# Designing an antibody Fv against a MoaF-like protein

The target is a MoaF-like domain-containing protein from Cytophagales, and the sequence used may be just one domain of it.

Target sequence: MKLLSIVAMLLTTATALAQTPANSSAVQNKVWHYSLSGYEVDMTYLSDTTLRWQDKTRDETDPCKTHRLSDHTLLVGWYESDKTFVSLYSDFATGEAYCHVFRPDGKIIPMKGTLVPKK

The binder is an antibody Fv with a heavy chain (HC) and a light chain (LC), each numbered sequentially.

Starting design: VH: EVQLVESGGGLVQPGGSLRLSCAASGFTLSSGSMHWVRQAPGKGLEWVAYILLDTGDTSYADSVKGRFTISADTSKNTAYLQMNSLRAEDTAVYYCARYYYTNDELEGYWGQGTLVTVSS VL: DIQMTQSPSSLSASVGDRVTITCRASQSIGKALAWYQQKPGKAPKLLIYSADSLQSGVPSRFSGSRSGTDFTLTISSLQPEDFATYYCQQDDFISFTFGQGTKVEIK

Predicted complex (target, then binder):
């Protein structure tokens, strides 16, 4: 096997590792600060099936379902412990975020805003 | 400094209408929530309605659903409460309040209130 | 809907007394509770947010605490300016519920 073939393969794998799917190591296990219609919350994506969210008054870890819409966009859905359902769209390249919050009483609350990495 | 100034209160007969205004200064009405809270004479505080300023989402107390409409005009930096089909039990001081949650504090500002009297 | 049950509805106290006011949420709200002071003819004034955080400019004799769904406002040494009505409020950003209020009067 020629050395150039090994280097090209390593560069290809390095490029694949440098590509950041939204639920990859660049997103996962980091804290992301969201501001949604004047509500601030910190999100940690622990895995494709588990997230933690925390605001000033609550800190909760919930099962979730994750859909990767593109290299930089994620749609995540989960039930909070009070049976509220959240569908959260995140664009990690633009910092745009949108969600629908579905209350157990049937109310649907549209919210929108931004996300940034938290230091 | 954030200030909220209510206006538009007054005396009205049952079945009548009033439009309350809440003029904001010291911040731009672009995000967060605006609320109306009322207090009948000698009684406690009762939440009436909210609006999420950037999405336009609204919610109302059961006692006012179908009669009251909350709105905002960001170009005038003003929130509104349209009150229709007024009843004697709507007699109260009406406060507007702004809530905005930051990492370090709750921004909870209240106006001075405007009196609505519903009587024959 | 969450109900906030506040007690007592009124109390009489002397300057210097330690005063406690309680508020119970009908279900878990975490730390999403605020305390307000209201004097006659005035708008409510925020004292405590997030159950136990003192608002800027509020005297340190005011404090809040939480045990589960039970919340307490404490005035460690009552002053003449503290005679007012106090309200707890569920502070869930988009869902608001007030307690019935507690009137603190001079004995």
């Amino acid at each position: 096997m020629k050395l150039l073939s090994i280097v090209a393969m390593l560069l290809t794998t390095a490029t694949a590792l440098a590509q950041t799917p939204a639920n990859s190591s660049a997103v996962q296990n980091k804290v992301w600060h969201y501001s949604l219609s004047g509500y601030e919350v910190d999100m940690t994506y622990l895995s494709d099936t588990t997230l933690r969210w925390q605001d000033k008054t609550r800190d909760e870890t919930d099962p979730c379902k994750t859909h990767r819409l593109s290299d930089h966009t994620l749609l995540v859905g989960w039930y909070e412990s009070d049976k509220t359902f959240v569908s959260l769209y995140s664009d990690f390249a633009t910092g745009e975020a949108y969600c629908h919050v579905f209350r157990p009483d049937g109310k649907i609350i549209p919210m929108k805003g931004t996300l940034v990495p938290k230091k | 400094e954030v200030q909220l100034v209510e206006s538009g209160g007054g005396l009205v007969q049952p079945g009548g209408s009033l439009r309350l205004s809440c003029a904001a200064s010291g911040f731009t009405l672009s995000s967060g929530s605006m609320h109306w809270v009322r207090q009948a004479p000698g009684k406690g505080l009762e939440w009436v309605a909210y609006i999420l300023l950037d999405t336009g989402d609204t919610s109302y107390a059961d006692s006012v659903k179908g009669r009251f409409t909350i709105s905002a005009d960001t170009s005038k930096n003003t929130a509104y409460l349209q009150m229709n089909s007024l009843r004697a039990e709507d007699t109260a001081v009406y406060y507007c309040a702004r809530y905005y949650y930051t990492n370090d504090e709750l921004e909870g500002y209240w106006g001075q209130g405007t009196l609505v009297t519903v009587s024959s | 809907d969450i109900q906030m049950t506040q007690s007592p509805s009124s109390l009489s106290a002397s300057v210097g007394d330690r005063v406690t006011i309680t508020c119970r949420a009908s279900q878990s709200i975490g730390k999403a509770l605020a305390w307000y002071q209201q004097k006659p003819g005035k708008a409510p004034k925020l004292l405590i947010y997030s159950a136990d955080s003192l608002q800027s400019g509020v005297p340190s004799r005011f404090s809040g605490s939480r045990s589960g769904t039970d919340f307490t406002l404490t005035i460690s040494s009552l002053q003449p300016e503290d005679f007012a009505t106090y309200y707890c409020q569920q502070d869930d950003f988009i869902s608001f519920t007030f307690g019935q209020g507690t009137k603190v009067e001079i004995k």

The target's site is mostly strands with adjoining loops. It includes Ser37 to Glu40, Lys56 to Arg58, Asp82, Arg103 and Lys107 to Lys112. Below, binder residues carry HC or LC, and unlabelled residues belong to the target.

Every structure and binding outcome here is a computer prediction, not a measurement. Each candidate is compared with the parent, the best design so far.

## HC serine 59 to valine

The bottom line on HC serine 59 to valine is much poorer predicted binding. The serine, in CDR-H2, only grazes Lys107, yet with valine no reliable complex emerges. So faint a contact does not explain the loss.

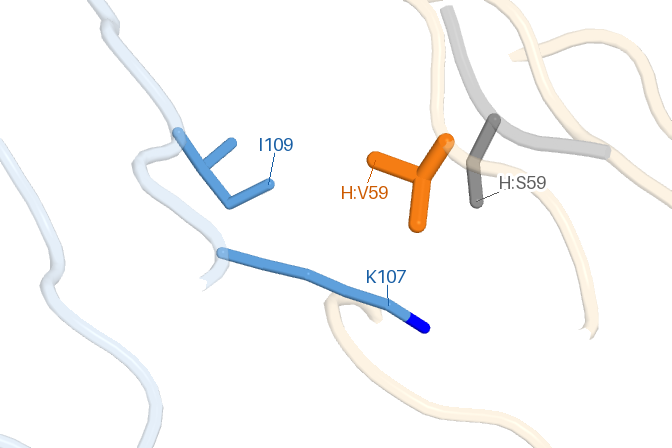
HC serine 59 to valine near Lys107 and Ile109, with the old side chain gray, the new one orange and target residues blue. Here and below, any dashes link polar atoms that lie close in one sampled model; only those that persist from model to model count as bonds in the text.

## HC aspartate 104 to glycine

If HC aspartate 104 becomes glycine, binding is predicted to go up. The CDR-H3 aspartate makes marginal contact with Lys56, whereas the glycine backbone hydrogen bonds to Glu40. Added flexibility and one less negative charge may let the loop approach this acidic residue. This candidate becomes the parent.

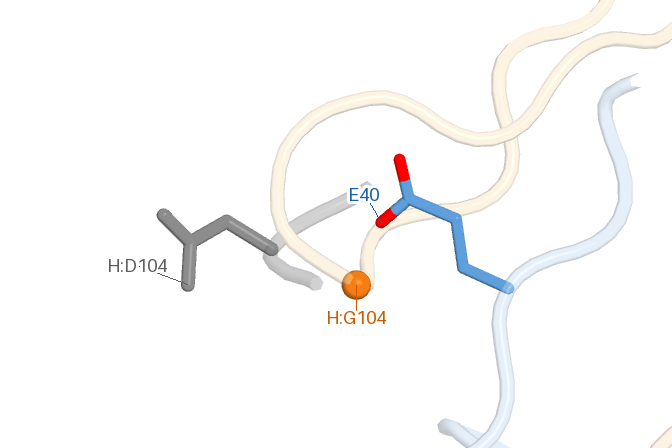
HC aspartate 104 to glycine, superimposed beside Glu40.

## LC lysine 31 to tyrosine

With LC lysine 31 changed to tyrosine, the candidate is a far looser predicted binder than the parent. The CDR-L1 lysine rests against Thr57, and their backbones share a hydrogen bond. Tyrosine yields no dependable pose, perhaps because its ring fits poorly there.

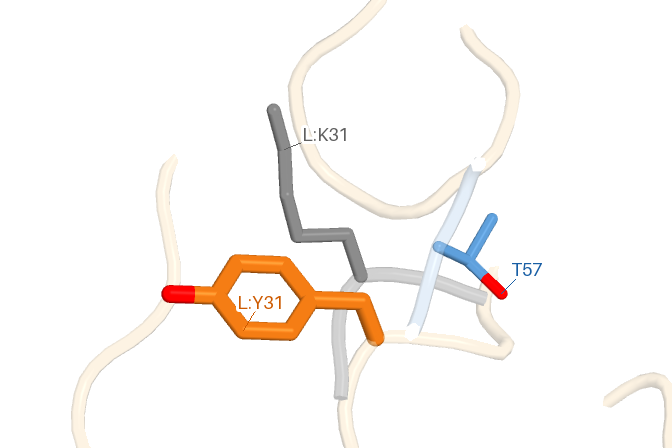
LC lysine 31 to tyrosine, superimposed beside Thr57.

## HC aspartate 57 to tryptophan

Per the model, HC aspartate 57 to tryptophan probably leaves affinity about the same. The CDR-H2 aspartate forms a salt bridge with Lys107 and touches Pro110. Tryptophan instead lies against Lys107, Ile109 and Pro110. Elsewhere, HC Tyr101 reaches Lys56 and LC Asp91 hydrogen bonds to Tyr39. The new contacts seem to offset the lost salt bridge, and the parent stays.

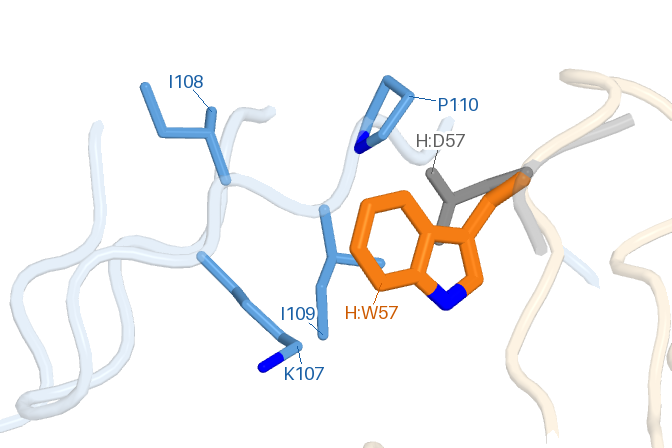
HC aspartate 57 to tryptophan beside target residues Lys107 to Pro110.

## HC glycine 32 to serine, LC lysine 31 to tyrosine, LC phenylalanine 93 to threonine

Our calculations indicate that HC glycine 32 to serine, LC lysine 31 to tyrosine and LC phenylalanine 93 to threonine together strongly disfavor complex formation. In the parent, HC Gly32 pairs backbones with Ser37, LC Lys31 with Thr57, and LC Phe93 covers Tyr39 and Met111. No credible pose remains. The tyrosine change does this alone, so the other two cannot be judged.

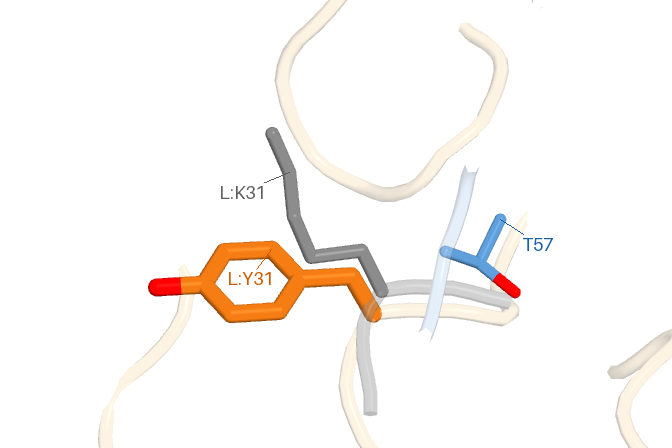
LC lysine 31 to tyrosine, one of this candidate's changes, superimposed beside Thr57.

## LC lysine 31 to glutamine

For LC lysine 31 to glutamine, the verdict is much poorer predicted binding. Glutamine is flexible and unbranched near the backbone, like lysine, yet no trustworthy complex replaces the one anchored at Thr57. Bulk alone therefore cannot be the problem. Lysine's charge or reach may matter.

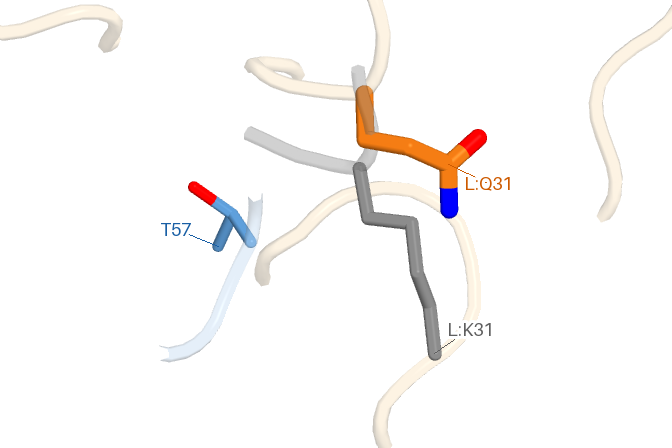
LC lysine 31 to glutamine, superimposed beside Thr57.

## LC lysine 31 to tryptophan

If LC lysine 31 becomes tryptophan, predicted binding falls sharply. Again the model cannot place the binder with confidence. Any of these residues could in principle make the backbone bond to Thr57, so the preference appears to lie with the lysine side chain.

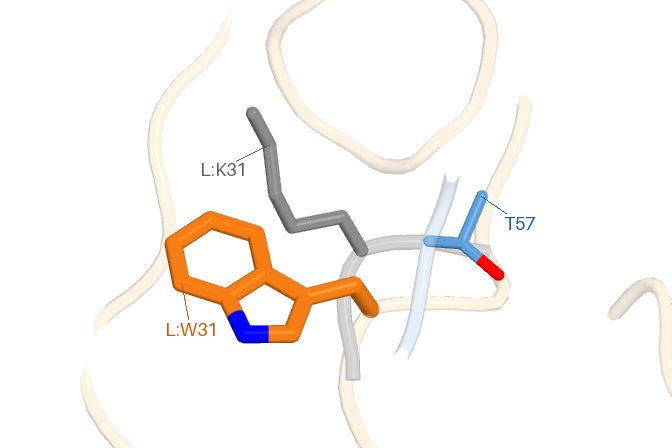
LC lysine 31 to tryptophan, superimposed beside Thr57.

## HC threonine 55 to glutamate

Changing HC threonine 55 to glutamate gives a far looser predicted binder. This CDR-H2 threonine hydrogen bonds to the Pro110 backbone and nestles against Pro110, Met111 and Lys112. Glutamate leaves no reliable pose. A long, charged side chain is probably a poor substitute for a compact hydroxyl donor.

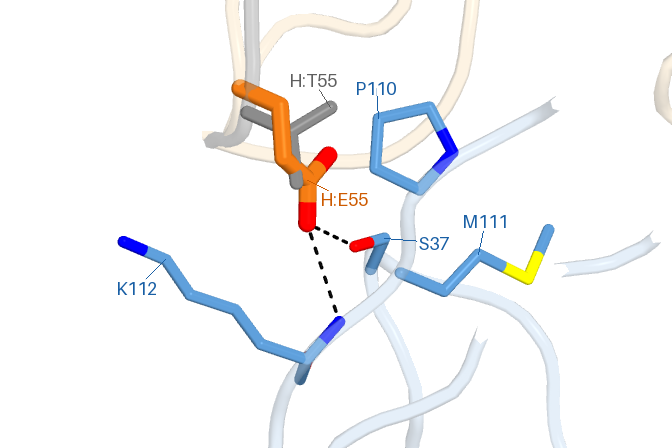
HC threonine 55 to glutamate among Ser37, Pro110, Met111 and Lys112.

## HC threonine 102 to serine

According to the model, HC threonine 102 to serine probably boosts affinity. Both residues merely brush Glu40 from CDR-H3, so the contacts do not explain the gain. The serine is carried forward in the new parent.

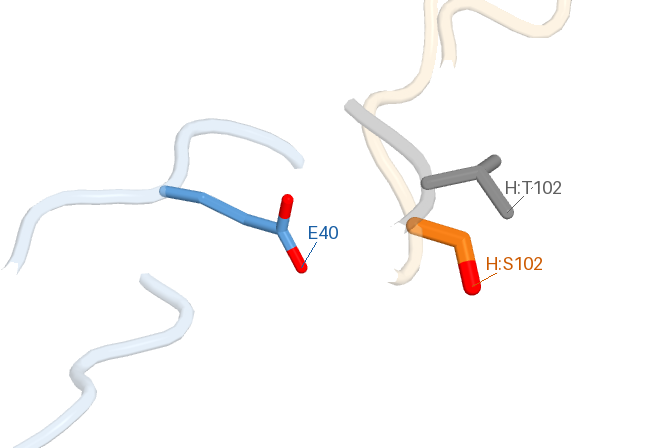
HC threonine 102 to serine near Glu40.

## LC serine 50 to tyrosine

The calculations indicate that LC serine 50 to tyrosine strongly disfavors the complex. The CDR-L2 serine sits against Lys56, while tyrosine contacts Arg58 instead. HC Glu105 gains a salt bridge with Lys56, but hydrogen bonds from the HC Asn103 backbone to Glu40 and from LC Ser53 to Lys56 disappear. The larger side chain seems to displace its neighbors.

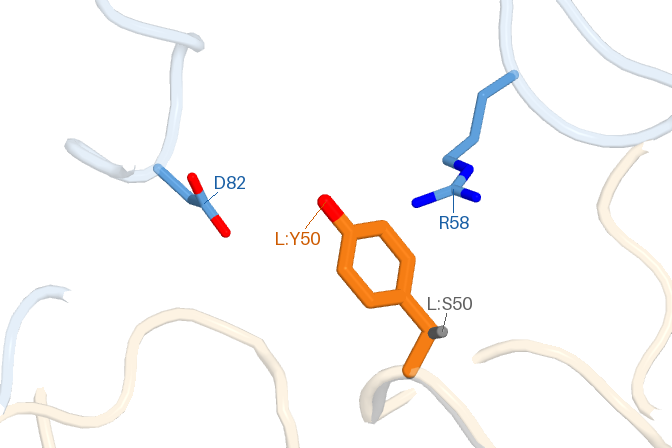
LC serine 50 to tyrosine, superimposed near Arg58 and Asp82.

## HC threonine 55 to methionine

HC threonine 55 to methionine comes out with poorer predicted binding. Methionine still contacts Pro110, Met111 and Lys112 but loses the bond to the Pro110 backbone. HC Leu52 gains contact with Ser37 and HC Glu105 pairs with Lys56, while the HC Asn103 and LC Ser53 hydrogen bonds are lost. Neither methionine nor glutamate has a hydroxyl, which suggests that group matters.

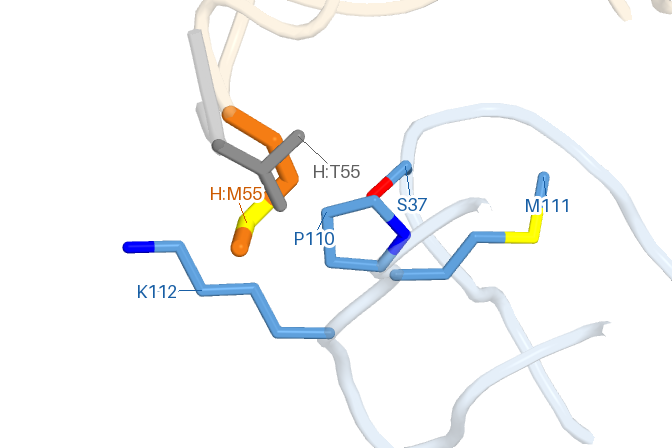
HC threonine 55 to methionine among Ser37, Pro110, Met111 and Lys112.

## LC lysine 31 to glycine, serine 50 to arginine, aspartate 92 to glutamate

If LC lysine 31 to glycine, serine 50 to arginine and aspartate 92 to glutamate are applied together, binding is expected to drop steeply. LC Gly31 loses the backbone bond and scarcely reaches Thr57, and LC Arg50 contacts Thr57 instead of Lys56. LC Glu92 forms salt bridges with Arg58 and Arg103, where aspartate only skimmed Arg103. Meanwhile, HC Gly32 and HC Asp54 lose their hydrogen bonds to Ser37. The new salt bridges do not rescue the candidate, and no single change can be blamed.

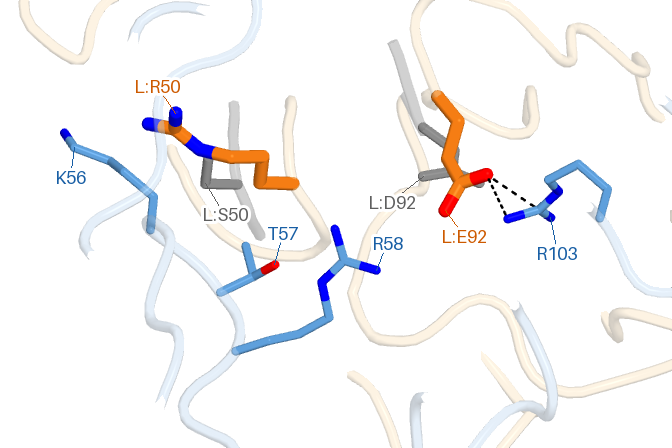
LC serine 50 to arginine and aspartate 92 to glutamate near Lys56, Thr57, Arg58 and Arg103.

## HC aspartate 57 to phenylalanine, LC glycine 30 to phenylalanine, LC isoleucine 94 to threonine

Combining HC aspartate 57 to phenylalanine, LC glycine 30 to phenylalanine and LC isoleucine 94 to threonine gives a far tighter predicted binder. HC Phe57 trades the Lys107 salt bridge for nonpolar contact with Ile109, retaining Pro110. LC Phe30 lies against Arg58 and Asp82, where glycine hardly met Thr57 and Arg58. LC Thr94 keeps isoleucine's contact with Arg103 but exchanges Ile109 for Lys107.

The gain comes despite HC Thr58 losing its backbone bond to Lys107 and HC Lys65 approaching that like charge. The rings plausibly bury more surface, but credit belongs to the set. All three changes enter the parent.

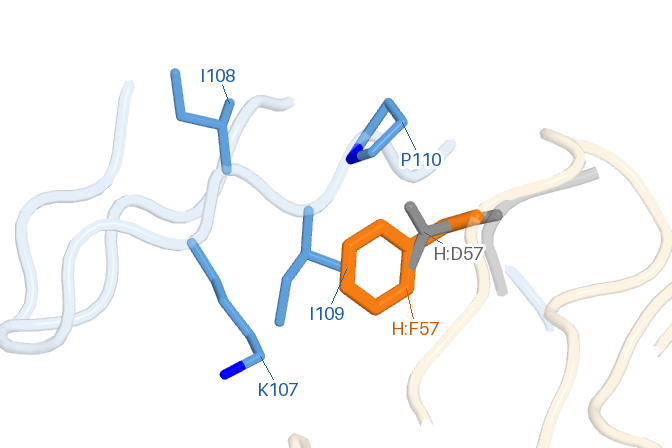
HC aspartate 57 to phenylalanine beside target residues Lys107 to Pro110.

## HC tyrosine 101 to aspartate

In the model, HC tyrosine 101 to aspartate probably lowers affinity greatly. The CDR-H3 tyrosine pairs backbones with Gly38 and leans on Tyr39 and Glu40. With aspartate, no dependable complex forms. Losing the ring and placing an acid near Glu40 are both likely costs.

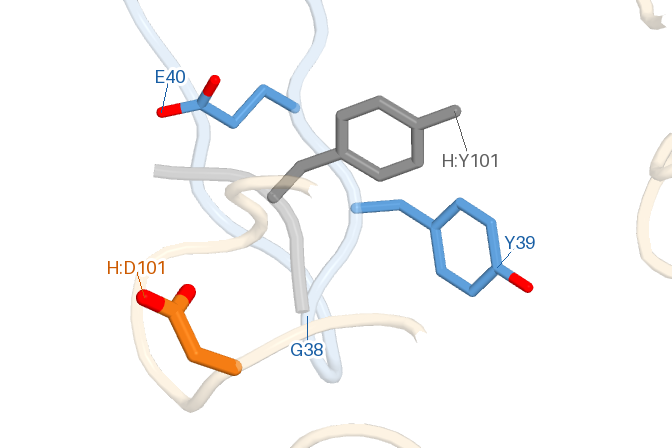
HC tyrosine 101 to aspartate, superimposed beside Gly38, Tyr39 and Glu40.

## The resulting design and the target's preferences

The best design carries HC Phe57, Ser102 and Gly104 with LC Phe30 and Thr94. It is predicted to bind far better than the start, with a confidently modelled interface.

Final design: VH: EVQLVESGGGLVQPGGSLRLSCAASGFTLSSGSMHWVRQAPGKGLEWVAYILLDTGFTSYADSVKGRFTISADTSKNTAYLQMNSLRAEDTAVYYCARYYYSNGELEGYWGQGTLVTVSS VL: DIQMTQSPSSLSASVGDRVTITCRASQSIFKALAWYQQKPGKAPKLLIYSADSLQSGVPSRFSGSRSGTDFTLTISSLQPEDFATYYCQQDDFTSFTFGQGTKVEIK

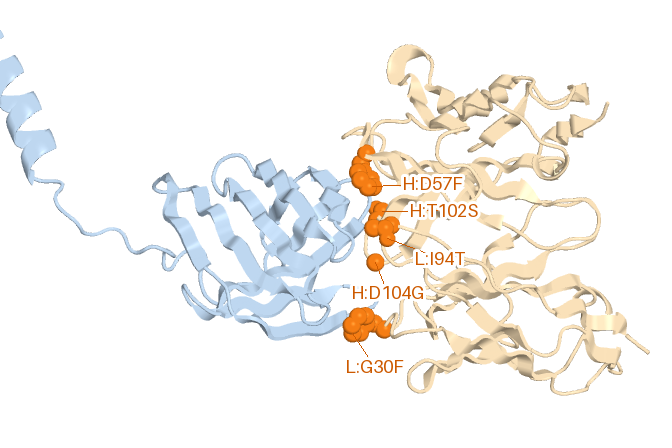
The whole final complex, with the target pale blue, the binder pale orange and side chains that differ from the start as orange spheres.

The predictions favor close backbone contact along Ser37 to Glu40, supplied by HC Gly32, Tyr101, Asn103 and Gly104, with an aromatic ring at HC 101 and serine at HC 102. They favor threonine at HC 55 against Pro110, lysine at LC 31 against Thr57, and small serines at LC 50 and HC 59. HC Asp54 at Ser37 and LC Phe93 over Tyr39 and Met111 also support the modelled interface, though neither is tested alone.

Phenylalanines at HC 57 and LC 30 are favored as a set with LC Thr94. The predictions argue against acids at HC 55, 101 and 104, bulk at LC 50, and every tested replacement of LC Lys31. Even on this charge-rich surface, added salt bridges do not appear to repay lost backbone hydrogen bonds.